Student: The target is flagellar protein FlgN from Geobacter: MSMTLGDLLVDAERQSSLLLQEAEKLLRDLDIIADDELAQLLARRQEIVDWFQNFDVRLYDCMDGSPDAQAAVAKFRICQKETMERILEIDAMTVALAKGRLASIGDALAACAKEAKVLSAYGETVGGTRRHRLDSVL

The starting nanobody, numbered sequentially, is: QVQLQESGGGLVQAGGSLRLSCAVSGITVSRLASYWYRQAPGKQRELVAIILRYGNTAYADSAKGRFTISRDNTKNTVYLQMDNLKPEDTAVYYCNARNPDGDYWGQGTQVTVSS

This is the structural model for those sequences.
């Protein structure tokens, strides 16, 4: 039995909901997520994106041109647009937080490089560097 | 026992300002990622603002330019400064905080913005 329009739209809504959940999870967990969990999360997101790659073709194949089908698709497109806009907003917040953290790491590295220069100057004078003051920057 | 307690909600005229406070006990606030959420009647709870443990912040589009999240480690408190309030900002506001050990919530505080 071929997939009905209704079945396709329910599946698409489920995929969009999962994508929203993954975006929300990453935003909430950004400060604590492990590298392997991040990779798995991004892979799950890519699978959802891939599911949508031929969606327009599948939608066209399910349409029978009836007023009921056109109404169902119109309602779906409104809900889909809202969900996608929400995901984009969440992702923009995630990117902003990630960029801010990267800048903070850069500042800490620059401070460490400055200290290494000072310690190298002392090394020329007194025969070596014995300590680092790096524990408070990270 | 980590506990979060919100205060500072109330009734305010459109265009006005409020500052919400989230007093944290049982842990140093700098060890937590902290969040403000809000929930209007009949709506899903939505994230408004974030401050991560390193101090990085982000804001929902509806809050950008009007709301500021901050943290005062001396008072062990997270704040949400809300300026240029609109009737659409009317909601119960919730403080949330997280670390690897837990996910902590306050009881909520009502903000009502009249036109």
């Amino acid at each position: 039995m071929s997939m009905t329009l209704g079945d396709l739209l329910v599946d698409a809504e489920r995929q969009s909901s999962l994508l929203l959940q993954e975006a929300e999870k990453l935003l909430r967990d950004l400060d604590i997520i492990a590298d392997d969990e991040l990779a798995q999360l991004l892979a799950r997101r890519q699978e959802i994106v891939d599911w949508f790659q031929n969606f327009d073709v599948r939608l066209y194949d399910c349409m029978d041109g009836s007023p009921d089908a056109q109404a169902a698709v119109a309602k779906f497109r409104i809900c889909q647009k809202e969900t996608m806009e929400r995901i984009l907003e969440i992702d923009a917040m995630t990117v902003a937080l990630a960029k801010g953290r990267l800048a903070s790491i850069g500042d800490a590295l620059a401070a460490c490089a400055k200290e290494a220069k000072v310690l190298s100057a002392y090394g020329e004078t007194v025969g070596g560097t014995r300590r680092h003051r790096l524990d408070s920057v990270l | 026992q980590v506990q979060l307690q919100e205060s500072g909600g109330g009734l305010v005229q459109a265009g006005g300002s409020l500052r919400l406070s989230c007093a944290v006990s049982g842990i140093t606030v700098s060890r937590l990622a902290s969040y403000w959420y809000r929930q209007a009647p009949g709506k899903q709870r939505e994230l408004v603002a974030i401050i991560l443990r390193y101090g990085n912040t982000a804001y929902a589009d509806s809050a950008k330019g009007r709301f500021t999240i901050s943290r005062d480690n001396t008072k062990n408190t997270v704040y949400l400064q809300m300026d240029n309030l609109k009737p659409e900002d009317t909601a119960v506001y919730y403080c949330n905080a997280r670390n690897p050990d837990g996910d902590y919530w306050g009881q909520g505080t009502q903000v009502t913005v009249s036109s």

All structures and binding effects here are computed predictions, not measurements.

Binder Y35 in CDR1 lies against target R28 and hydrogen-bonds to its backbone, while A58 in CDR2 touches target M93 and L97. What do Y35H and A58L do to complex formation?

Tutor: It is predicted to be strongly disfavoured, with no reliable binding pose. Leucine may crowd the target helix, but either replacement could be responsible.

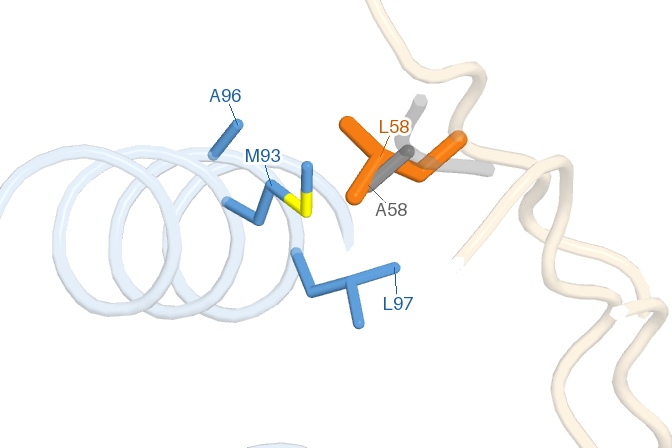
A58L beside target M93, A96 and L97, with the old side chain gray, the new one orange and target residues blue. The close-ups each come from a single predicted structure, whose polar contacts are dashed; some don't hold up in repeat predictions, and the text doesn't count them.

Student: In CDR2, I50 touches target L27 and L97, and N56 hydrogen-bonds to the target backbone at L97 and G100. Do I50Y and N56D make a stronger partner?

Tutor: No, a much weaker one is predicted, and its placement is uncertain. Tyrosine may overfill a hydrophobic patch, and aspartate cannot donate hydrogen bonds as asparagine does.

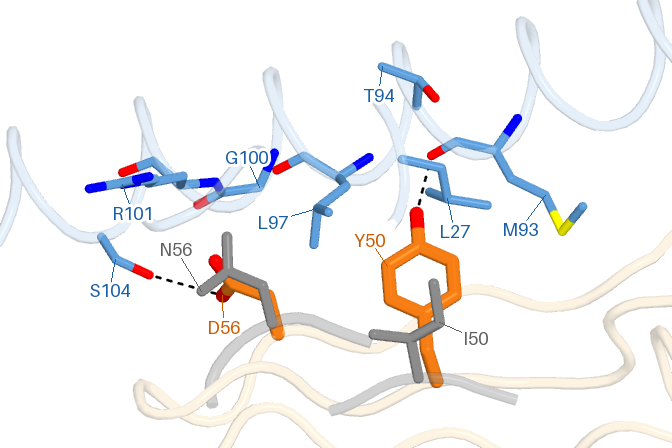
I50Y and N56D near target L27, L97 and G100.

Student: A33 in CDR1 rests against target D31, and N96 in CDR3 grazes target R28. How do A33R and N96Q affect affinity?

Tutor: Predicted affinity falls sharply. No dependable complex emerges, perhaps because the longer side chains lack room or the arginine repels target R28.

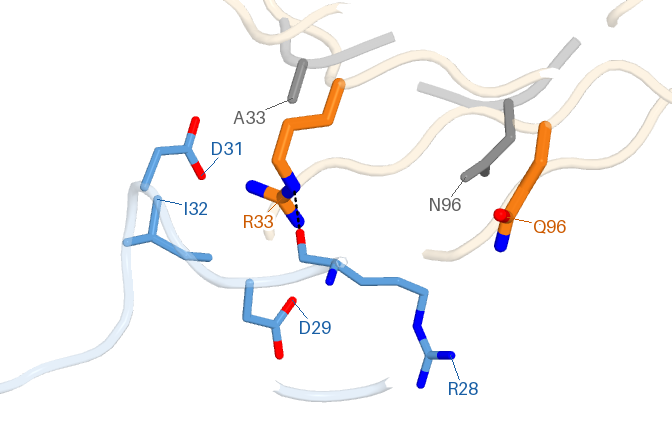
A33R and N96Q near target R28, D29 and D31.

Student: Y54 in CDR2 leans on target R101, and N99 in CDR3 brushes target I32. What is the outcome of Y54R and N99D?

Tutor: Complex formation is predicted to be about unchanged, so the starting design stays the running best. Binder R54 sits near the likewise positive target R101, D99 still brushes target I32, and N56 stops resting on target G100. These contacts do not explain the absence of a penalty.

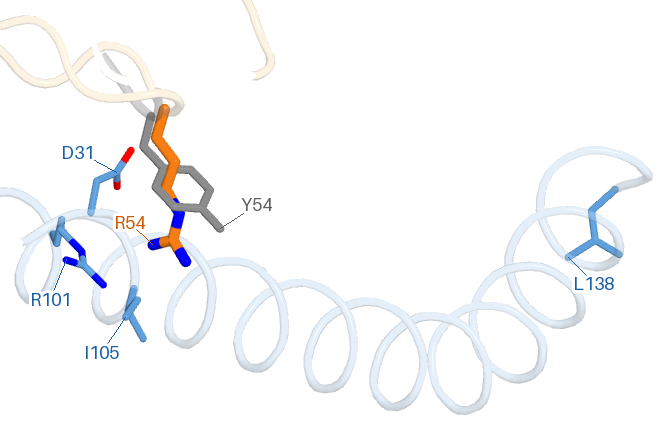
Y54R near target D31 and R101.

Student: R53 in CDR2 holds target D31 through a salt bridge, packing and hydrogen bonds involving both backbones. Does R53N give a stronger partner?

Tutor: No, a weaker one is expected, without a trustworthy pose. Short, neutral asparagine cannot keep the salt bridge, which probably matters.

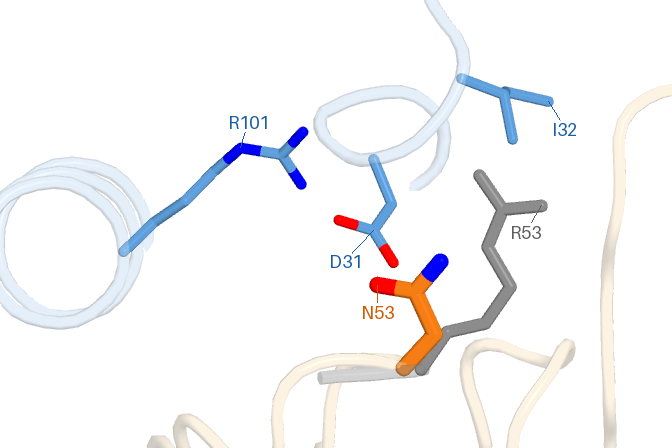
R53N near target D31 and I32.

Student: Binder Y54 touches target R101, and N56 bonds to the target backbone at L97 and G100. What is the effect of Y54K and N56Q on affinity?

Tutor: Modelled affinity increases, and this variant becomes the running best. Binder K54 makes no lasting contact, while Q56 lies against target G100 and R101. Glutamine's extra reach may suit that helix, though neither replacement can be credited alone.

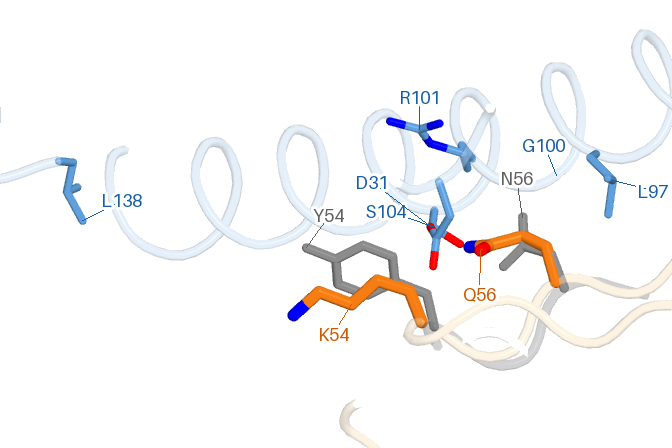
Y54K and N56Q near target L97, G100 and R101.

Student: With those carried forward, what do L52F and R53L do to the complex? In CDR2, L52 touches target D31 and L97, and R53 pairs with target D31.

Tutor: Its formation is predicted to be heavily disfavoured, with no clear binding arrangement. Losing the salt bridge is a likely cause, and phenylalanine's bulk may add to it.

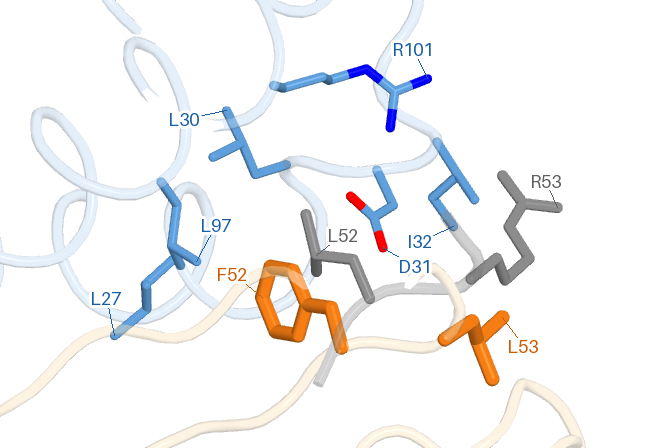
L52F and R53L near target D31, I32 and L97.

Student: Binder A33 meets target D31, and I50 meets target L27 and L97. Could you check whether A33Y and I50V make a stronger partner?

Tutor: The prediction is a far weaker one, with no convincing pose. Tyrosine may not fit where alanine sits, and the shorter valine may loosen hydrophobic packing.

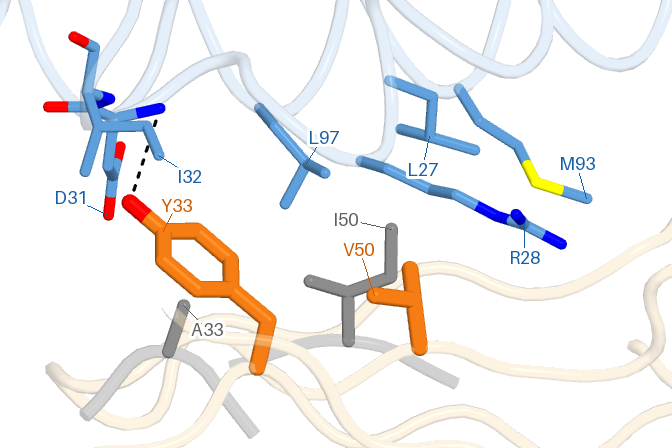
A33Y and I50V near target L27, D31 and L97.

Student: Binder L52 and R53 both contact target D31, and L52 also reaches target L97. How does affinity respond to L52S and R53K?

Tutor: Computed affinity drops steeply, and the contacts are unresolved. Lysine keeps the charge but may not reproduce arginine's hydrogen bonds. Serine could also contribute.

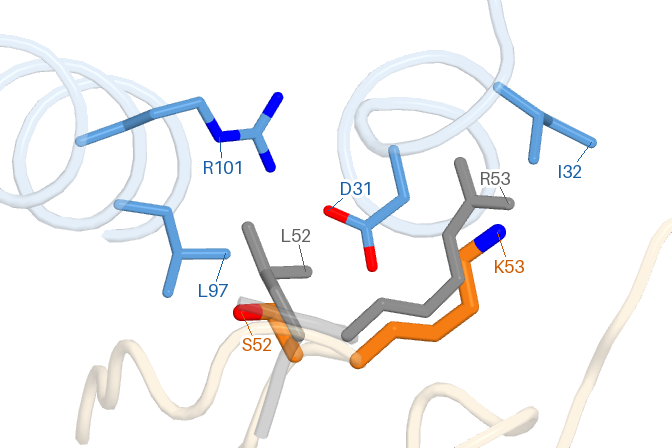
L52S and R53K near target D31 and L97.

Student: Y59 in CDR2 skims target M93, and P100 in CDR3 rests on target I32. What happens with Y59R and P100V?

Tutor: They are predicted to leave complex formation essentially unaffected, so neither is kept. Binder R59 still skims target M93, and V100 touches target I32. Valine seems to supply much the same nonpolar surface as proline.

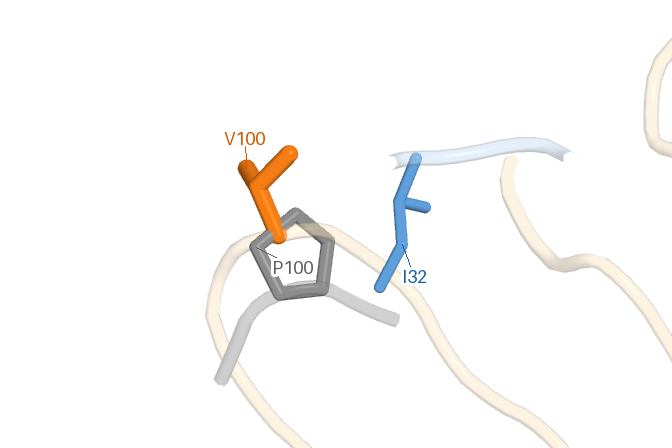
P100V beside target I32.

Student: Binder I50 contacts target L27 and L97, and A58 contacts target M93 and L97. Do I50L and A58Y give a stronger partner than the running best?

Tutor: No, a much weaker one is expected, and it cannot be placed reliably. Tyrosine may be too large for the alanine's spot, although leucine's different branching could matter too.

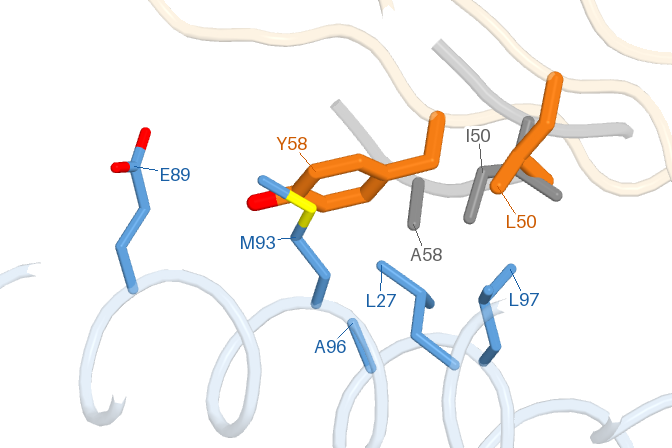
I50L and A58Y near target L27, M93 and L97.

Student: How does A58P alone affect affinity, at that same contact with target M93 and L97?

Tutor: Predicted affinity decreases greatly, with no settled pose. Proline restricts the backbone and removes its amide hydrogen, so it may distort this binder strand.

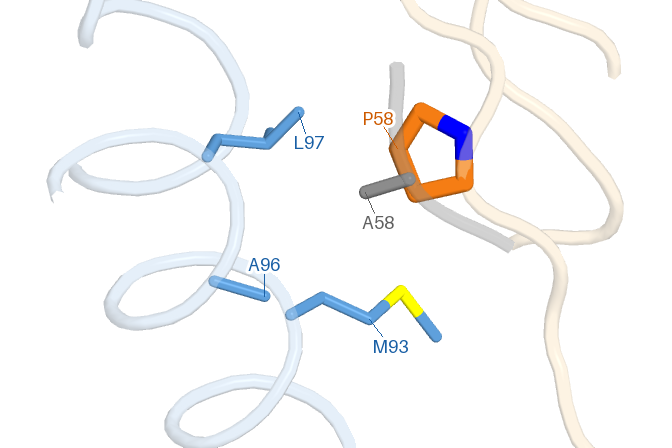
A58P beside target M93, A96 and L97.

Student: T57 in CDR2 only grazes target L97, next to A58's contact with target M93 and L97. What is the outcome of T57P and A58V?

Tutor: Complex formation is predicted to be strongly disfavoured, and the geometry is uncertain. Proline may disrupt the strand, or even valine may be too bulky. Every variant so far that replaces binder A58 fares badly, suggesting a snug fit.

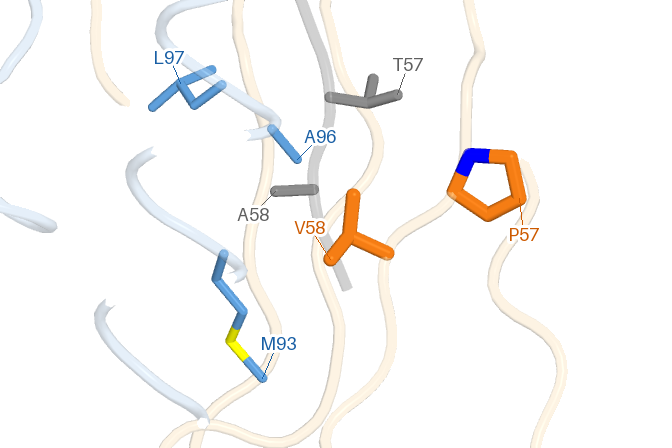
T57P and A58V beside target M93, A96 and L97.

Student: Binder Y35 hydrogen-bonds to the backbone of target R28, and P100 touches target I32. Do Y35P and P100E make a stronger partner?

Tutor: Yes, a stronger one is predicted, and it becomes the running best. Binder P35 lies against target R28, E100 has no persistent contact, and the pose shifts. Binder A33 and I50 gain contact with target R28 while leaving target D31 and L97, respectively. In the framework, L47 leaves target L27, and E46 nears the likewise negative target E89.

Removing the tyrosine may let the binder settle around target R28, but the two replacements' effects cannot be separated.

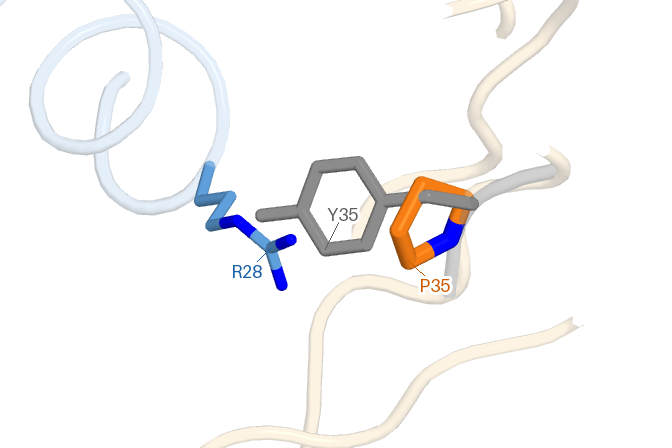
Y35P beside target R28, with the old binder laid onto the new pose.

Student: Binder L52 now touches target R28, D31 and L97. What does L52D do to affinity?

Tutor: Modelled affinity increases, and the replacement is kept. Binder D52 touches target D31 despite their shared negative charge, which does not explain the gain. Nearby, R53 gains packing against target D31, and Q56 gains packing and a hydrogen bond to the backbone of target G100, while K54 loses its contacts with target D31. A better-seated CDR2 may outweigh the repulsion.

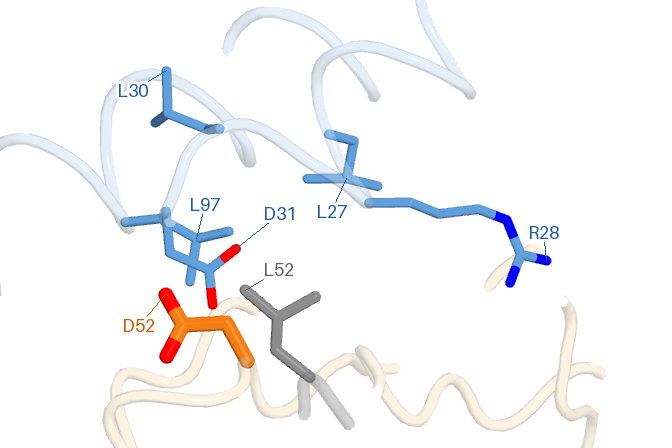
L52D near target R28, D31 and L97.

Student: Which design is best overall?

Tutor: The one carrying Y35P, L52D, Y54K, N56Q and P100E. It has a confidently modelled interface and is predicted to bind far better than the starting design: QVQLQESGGGLVQAGGSLRLSCAVSGITVSRLASPWYRQAPGKQRELVAIIDRKGQTAYADSAKGRFTISRDNTKNTVYLQMDNLKPEDTAVYYCNARNEDGDYWGQGTQVTVSS

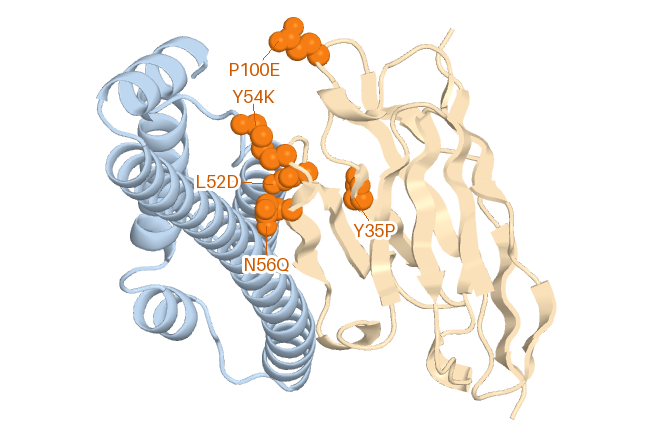
The final complex, with the target pale blue, the binder pale orange and the side chains that differ from the start as orange spheres.

Student: What does this target want from a binder?

Tutor: The predictions favour arginine at binder position 53, forming salt bridges with target D29 and D31. They favour surrounding target R28 with packing from binder A33, I50 and R98 and hydrogen bonds from Y37 and N96.

The hydrophobic target residues L27, M93 and L97 suit the nonpolar binder residues I50, L47 and A58. Polar groups complete the interface: binder Q56 bonds to target G100, Q44 to target R86, and the D61 backbone to target E89.

The predictions argue against losing binder R53, adding bulk at 33, 50 or 58, or placing proline at 58, though the evidence on bulk comes only from paired replacements. They leave more freedom at 54 and 100, accept proline at 35, and, in the shifted pose, prefer aspartate to leucine at 52.